The site on this carrier domain-containing protein from Hyphomicrobiales poses a problem of mixed chemistry. It is largely helical and nonpolar, yet includes serines, an asparagine and a glutamate, so a binder must cover hydrocarbon without stranding polar groups away from water. The binder here is a nanobody. Every structure, and every gain, loss or absence of change, is computed rather than measured.

Target sequence: MSQAVAASVADRTMGLAYAIAARHAIKPKFDQADALVDVGLSSLDLVNLMVAVEAEFDIMIPPASLTPKNFYSIETIARMVESVRGPNA

Starting nanobody: QVQLQESGGGLVQPGGSLRLSCAASGFTFGDYDMSWVRQAPGEGREWVSSIRSSDGTTYYADSVKGRFTIARDNVKNTLYLLMDSLKSDDTAVYYCARARLGTEFSFSWGQGTQVTVSS

The nanobody's third binding loop, CDR3, initially lays Leu101, Phe105 and Phe107 around target Leu46. Its other loops meet target Leu44, and its framework Arg45 forms a salt bridge with target Glu54. This design is the running best until a variant improves on it.

## Phenylalanine 105 to methionine

In CDR3, Phe105 rests against target Leu46, Leu66, Thr67, Pro68 and Phe71. The thing to know about methionine here is that it leaves the predicted interaction about the same. Met105 retains target Leu46, Pro68 and Phe71, while binder Phe107 and Trp109 gain contacts that may compensate for those lost.

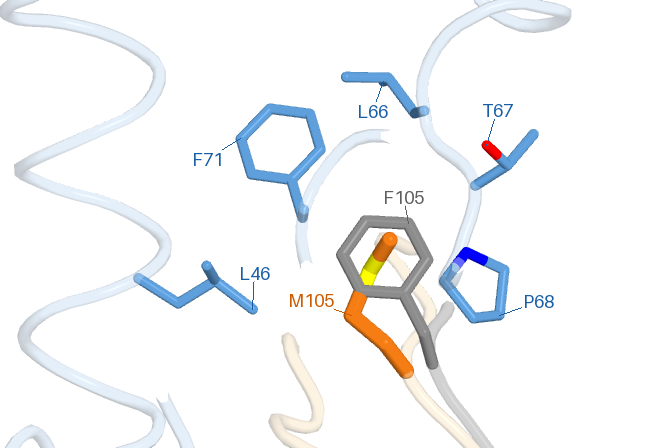
Phenylalanine 105 (gray) to methionine (orange), with target Leu46, Leu66, Thr67, Pro68 and Phe71 in blue. Only one of the repeated predictions is pictured each time, with dashes for its possible hydrogen bonds; the text goes by what most predictions agree on, which may be fewer bonds.

## Glutamate 104 to aspartate

Glu104, in CDR3, has no stable contact with the target. Shortening it to aspartate renders the binder neither more nor less potent in prediction. Asp104 also finds no partner and keeps the charge, which probably explains the indifference.

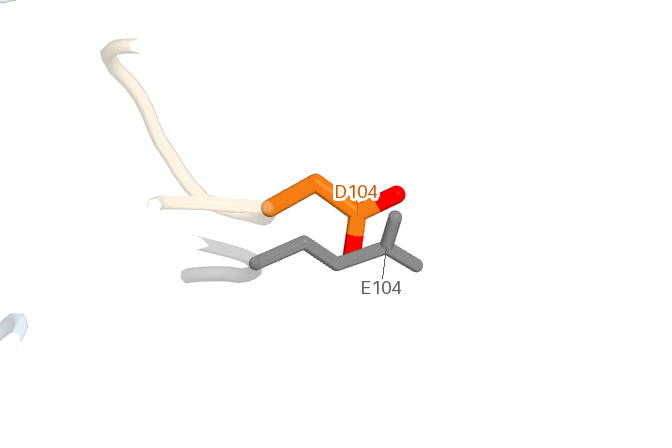
Glutamate 104 to aspartate, with no target residue near enough to draw.

## Alanine 99 to isoleucine

Here isoleucine replaces CDR3 Ala99, which grazes target Ser43, Leu46 and Val47. Predicted binding is essentially unaffected. Ile99 settles against target Ser43 and Val47, but binder Phe107 loses target Leu46 and Val47, suggesting that packing is merely redistributed.

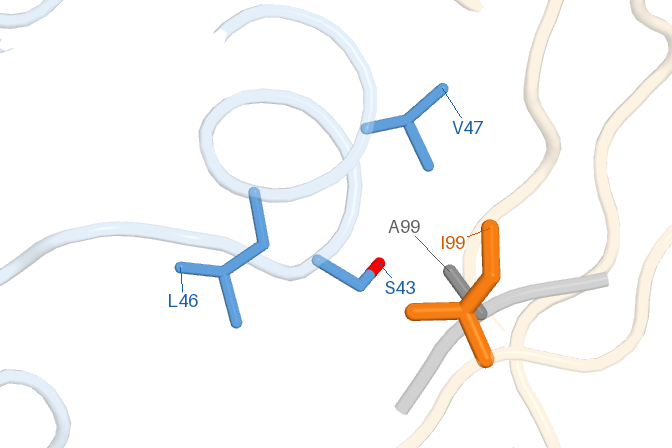
Alanine 99 to isoleucine, with target Ser43, Leu46 and Val47.

## Aspartate 33 to asparagine

Asp33, in CDR1, lies against target Leu44. The computed effect of asparagine, judged against the running best, is neutral. Asn33 keeps that contact and hydrogen bonds to target Ser43, so the negative charge seems dispensable.

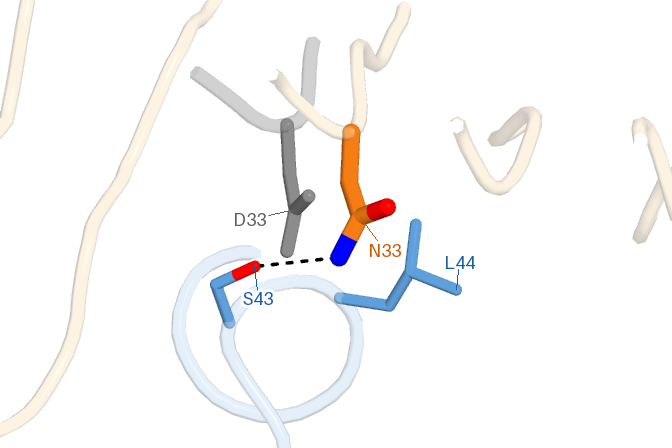
Aspartate 33 to asparagine, with target Ser43 and Leu44.

## Serine 35 to tryptophan

Ser35, in CDR1, touches target Val47. The main point about tryptophan here is that it weakens the predicted interaction. The variant cannot be placed reliably on the target, perhaps because the indole ring is too large for the space.

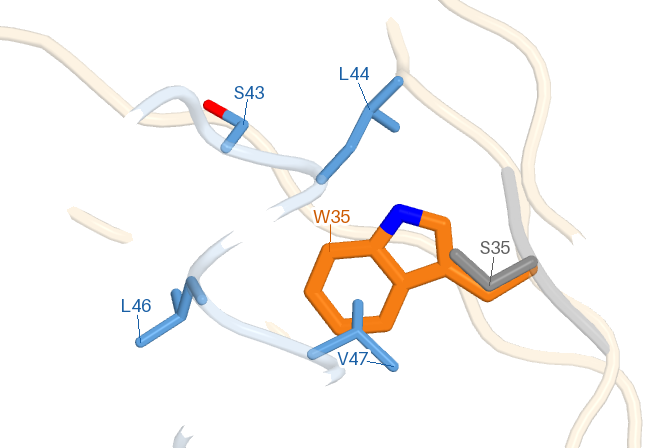
Serine 35 to tryptophan, laid onto the earlier pose, with target Ser43, Leu44, Leu46 and Val47.

## Serine 50 to tyrosine

Ser50, in CDR2, meets target Leu44. Tyrosine leaves the binder's expected potency much as it was. Tyr50 contacts target Ser43 and Leu44 and hydrogen bonds to the latter's backbone, but contacts lost by binder Asp33, Trp47 and Phe105 may cancel the benefit.

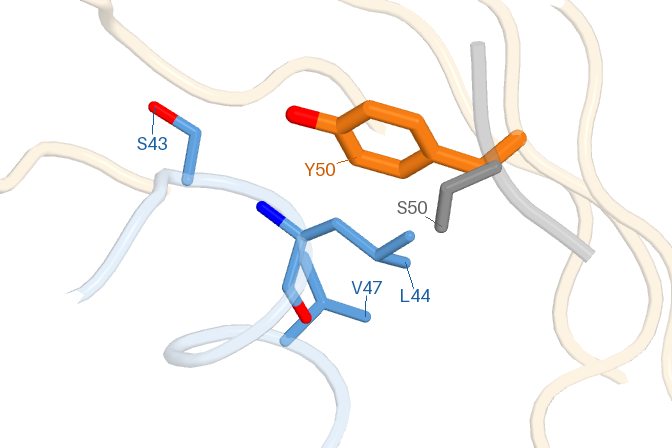
Serine 50 to tyrosine, with target Ser43, Leu44 and Val47.

## Alanine 99 to asparagine

Here asparagine is examined in place of binder Ala99, with its faint contacts to target Ser43, Leu46 and Val47. Modelled binding is about unchanged. Asn99 hydrogen bonds to the side chain and backbone of target Ser43 and touches target Val47. The cost of dehydrating an amide may offset these gains, as may binder Phe107 leaving target Leu46.

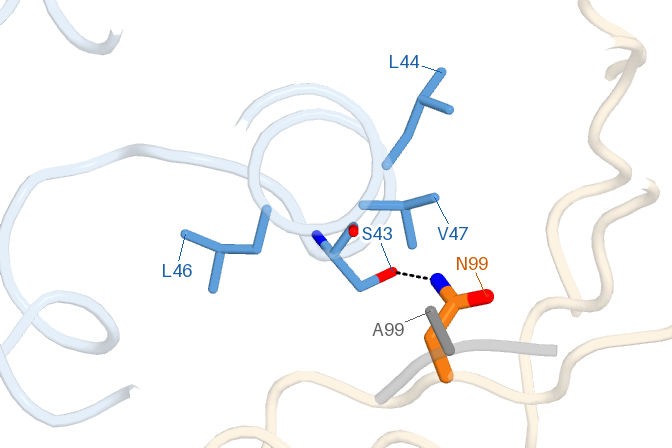
Alanine 99 to asparagine, with target Ser43, Leu44, Leu46 and Val47.

## Phenylalanine 107 to proline

Phe107, in CDR3, covers target Leu46, Val47, Met50 and Leu66. Judged against the running best, proline brings a reduction in predicted binding. No dependable arrangement of the complex emerges. Proline probably cannot span this nonpolar patch, and its ring may also distort the loop.

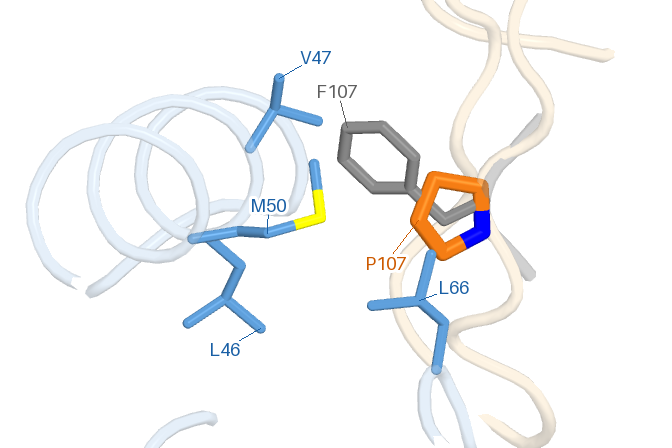
Phenylalanine 107 to proline, with target Leu46, Val47, Met50 and Leu66.

## Isoleucine 51 to proline

Ile51, in CDR2, only brushes target Leu44. The thing to note about proline here is that it leaves the predicted interaction about as strong. Pro51 makes no lasting contact, and binder Asp33, Phe105 and Phe107 shed some packing, which the interface apparently tolerates.

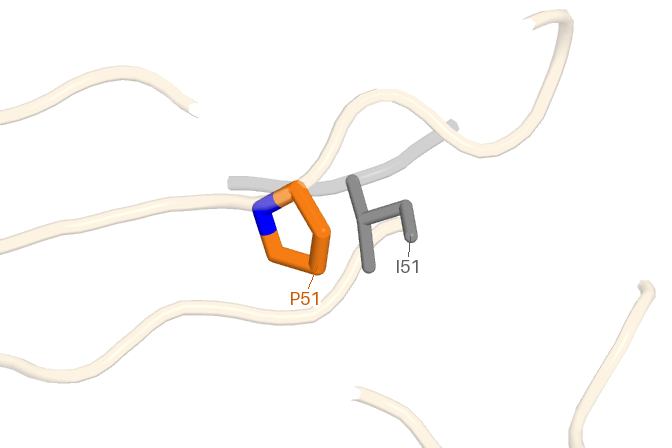
Isoleucine 51 to proline, with no target residue near enough to draw.

## Leucine 101 to arginine

Leu101, in CDR3, nestles among target Val37, Ser42, Ser43 and Leu46, with a backbone hydrogen bond to that Ser43. Arginine renders the binder less potent in prediction. Its placement becomes uncertain, plausibly because a long, charged side chain suits this partly nonpolar niche poorly.

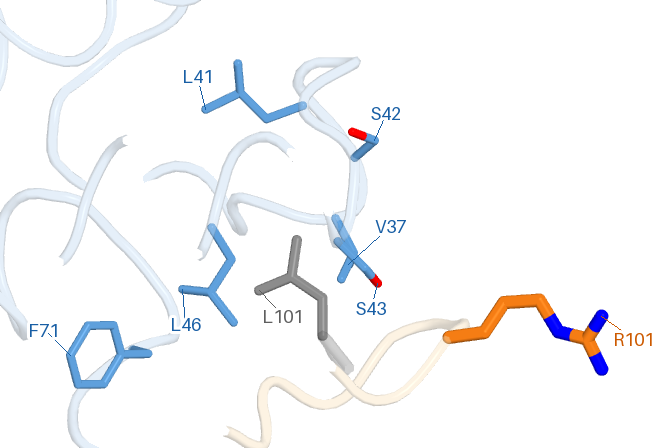
Leucine 101 to arginine, laid onto the earlier pose, with target Val37, Ser42, Ser43 and Leu46.

## Phenylalanine 105 to aspartate

Here aspartate replaces binder Phe105, whose ring contacts target Leu46, Leu66, Thr67, Pro68 and Phe71. Computed binding is largely unaffected. Asp105 holds none of these, while binder Phe107 reaches target Phe71. As with methionine, the neighboring ring may compensate, and Phe105 appears less important than its contacts suggest.

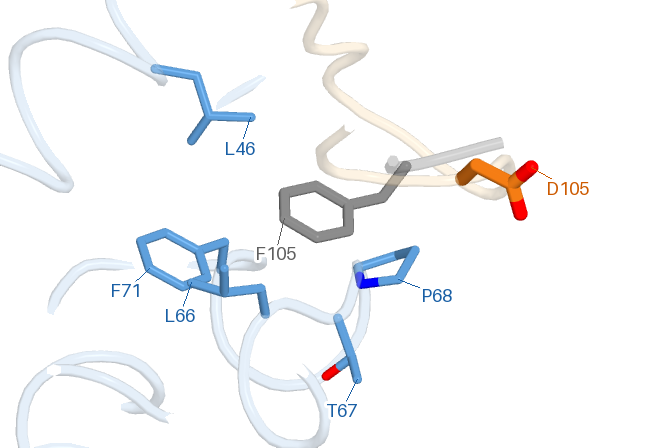
Phenylalanine 105 to aspartate, with target Leu46, Leu66, Thr67, Pro68 and Phe71.

## Glycine 102 to threonine

Gly102, in CDR3, scarcely reaches target Val37. The effect of threonine on predicted binding is a large improvement, and this variant becomes the running best.

Thr102 itself still only grazes that valine, and the changes lie elsewhere. Binder Asp33 hydrogen bonds to target Ser43, binder Glu104 meets target Pro68, and binder Phe105 exchanges target Leu66, Thr67 and Pro68 for Ser43. Replacing flexible glycine with a branched residue restricts the backbone, which may favor a loop shape that fits the site better.

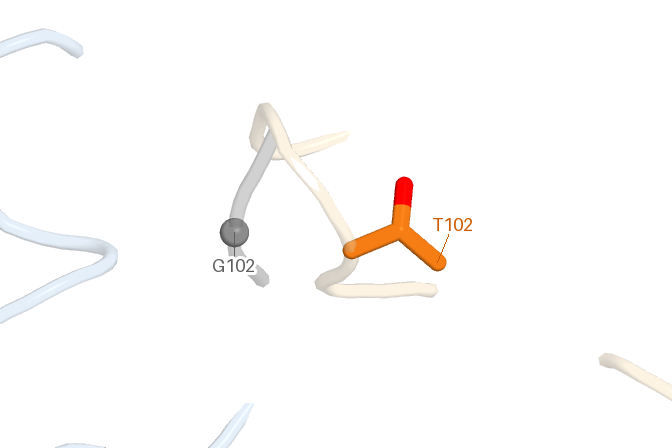
Glycine 102 to threonine, with the old binder laid onto the new pose and no target residue near enough to draw.

## Serine 35 to isoleucine

With Thr102 carried forward, binder Ser35 lightly touches target Leu44 and Val47. The point about isoleucine here is that it leaves predicted binding much the same. Ile35 packs against both, but framework Val37 and Trp47 lose target Val51 and Asn48, respectively. The position seems to accept moderate bulk, though it did not accept tryptophan.

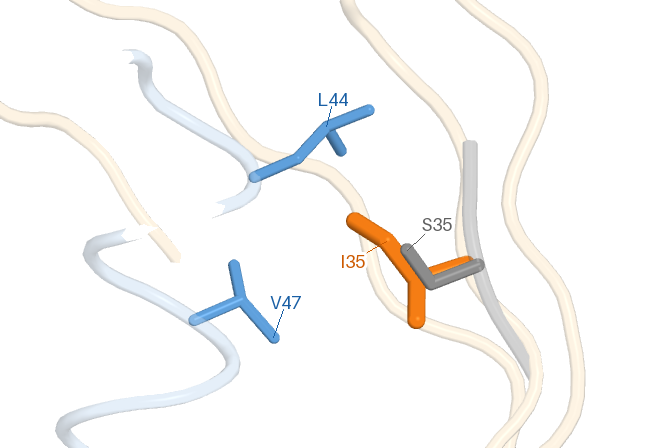
Serine 35 to isoleucine, with target Leu44 and Val47.

## Alanine 99 to serine

Binder Ala99 now skims target Ser43 and Val47. Serine renders the binder more potent in prediction and joins Thr102 in the running best. Ser99 hydrogen bonds to target Ser43 with no contact lost elsewhere. Its small hydroxyl probably supplies a partner without disturbing binder Phe107, as isoleucine and asparagine did, although those substitutions were made without Thr102.

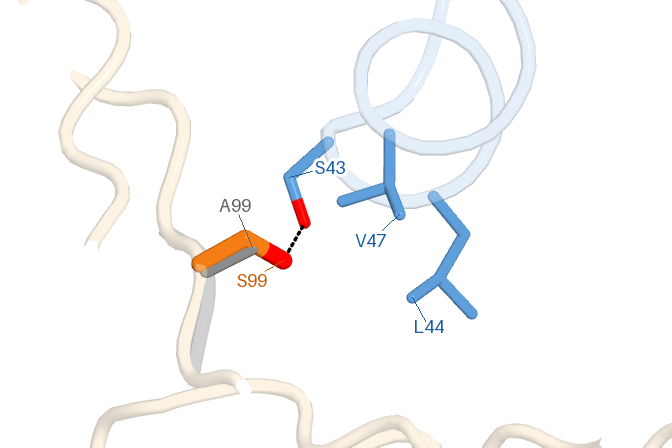
Alanine 99 to serine, with target Ser43, Leu44 and Val47.

## Arginine 100 to isoleucine

Here isoleucine replaces CDR3 Arg100, which has only a glancing contact with target Ser43. Predicted binding is greatly diminished, and no trustworthy complex results. So slight a contact does not explain the loss; arginine may instead support the loop's shape.

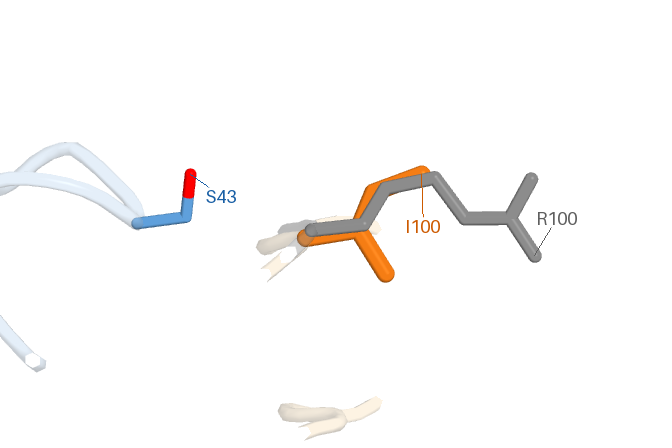
Arginine 100 to isoleucine, with target Ser43.

## Glutamate 104 to isoleucine

Binder Glu104 now leans on target Pro68. The computed effect of isoleucine, judged against the running best, is a reduction in binding. Ile104 keeps that contact, but framework Trp109 loses target Leu66. Together with the earlier tolerance of aspartate, this suggests that a polar or acidic residue suits the position.

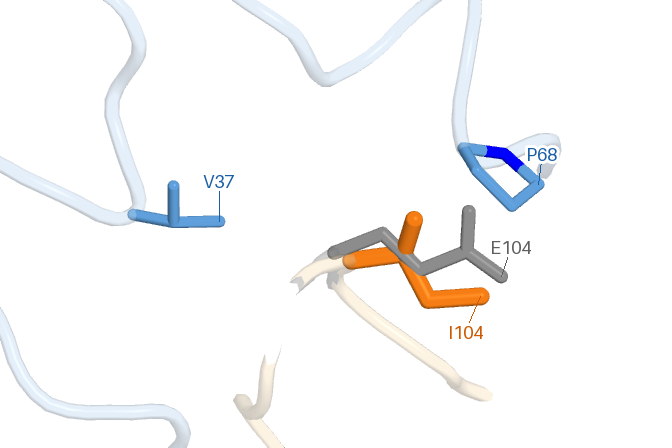
Glutamate 104 to isoleucine, with target Val37 and Pro68.

## Phenylalanine 107 to tyrosine

Binder Phe107 now sits on target Val47, Met50 and Leu66. The thing to know about tyrosine here is that it greatly weakens the predicted interaction. Tyr107 touches the same residues, so the contacts offer no explanation. One possibility is that its hydroxyl gives up water without finding a partner in this nonpolar patch.

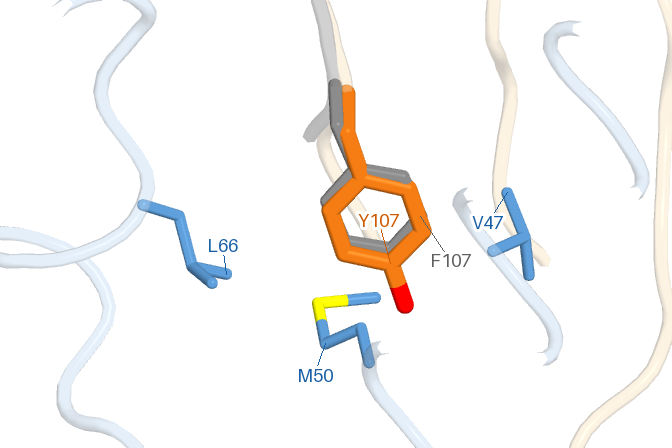
Phenylalanine 107 to tyrosine, with target Val47, Met50 and Leu66.

## What the site favors

The best design carries glycine 102 to threonine and alanine 99 to serine. It is predicted to bind far better than the start, with moderate confidence in the modelled interface.

Final sequence: QVQLQESGGGLVQPGGSLRLSCAASGFTFGDYDMSWVRQAPGEGREWVSSIRSSDGTTYYADSVKGRFTIARDNVKNTLYLLMDSLKSDDTAVYYCARSRLTTEFSFSWGQGTQVTVSS

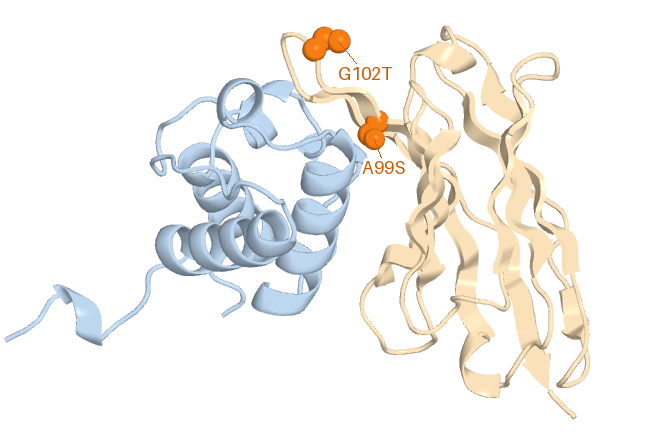
The final complex, with the target pale blue, the binder pale orange, and binder Ser99 and Thr102 as orange spheres.

The predictions favor an interface built around the binder's CDR3, with nonpolar Leu101 beside target Val37 and Leu46, and the unsubstituted ring of Phe107 on target Val47, Met50 and Leu66. In that loop they also favor threonine at 102, a small hydroxyl at 99 facing target Ser43, arginine retained at 100 and an acidic residue at 104. Around this core, binder Asp33, Ser50 and Tyr59 cover target Leu44, binder Trp109 meets target Met50, and binder Arg45 pairs with target Glu54.

Binder positions 33, 50, 51 and 105 appear tolerant, at least in the starting design, and extra contacts alone do not ensure a predicted gain. The predictions disfavor great bulk at 35, arginine at 101, isoleucine at 100 or 104, and proline or tyrosine at 107.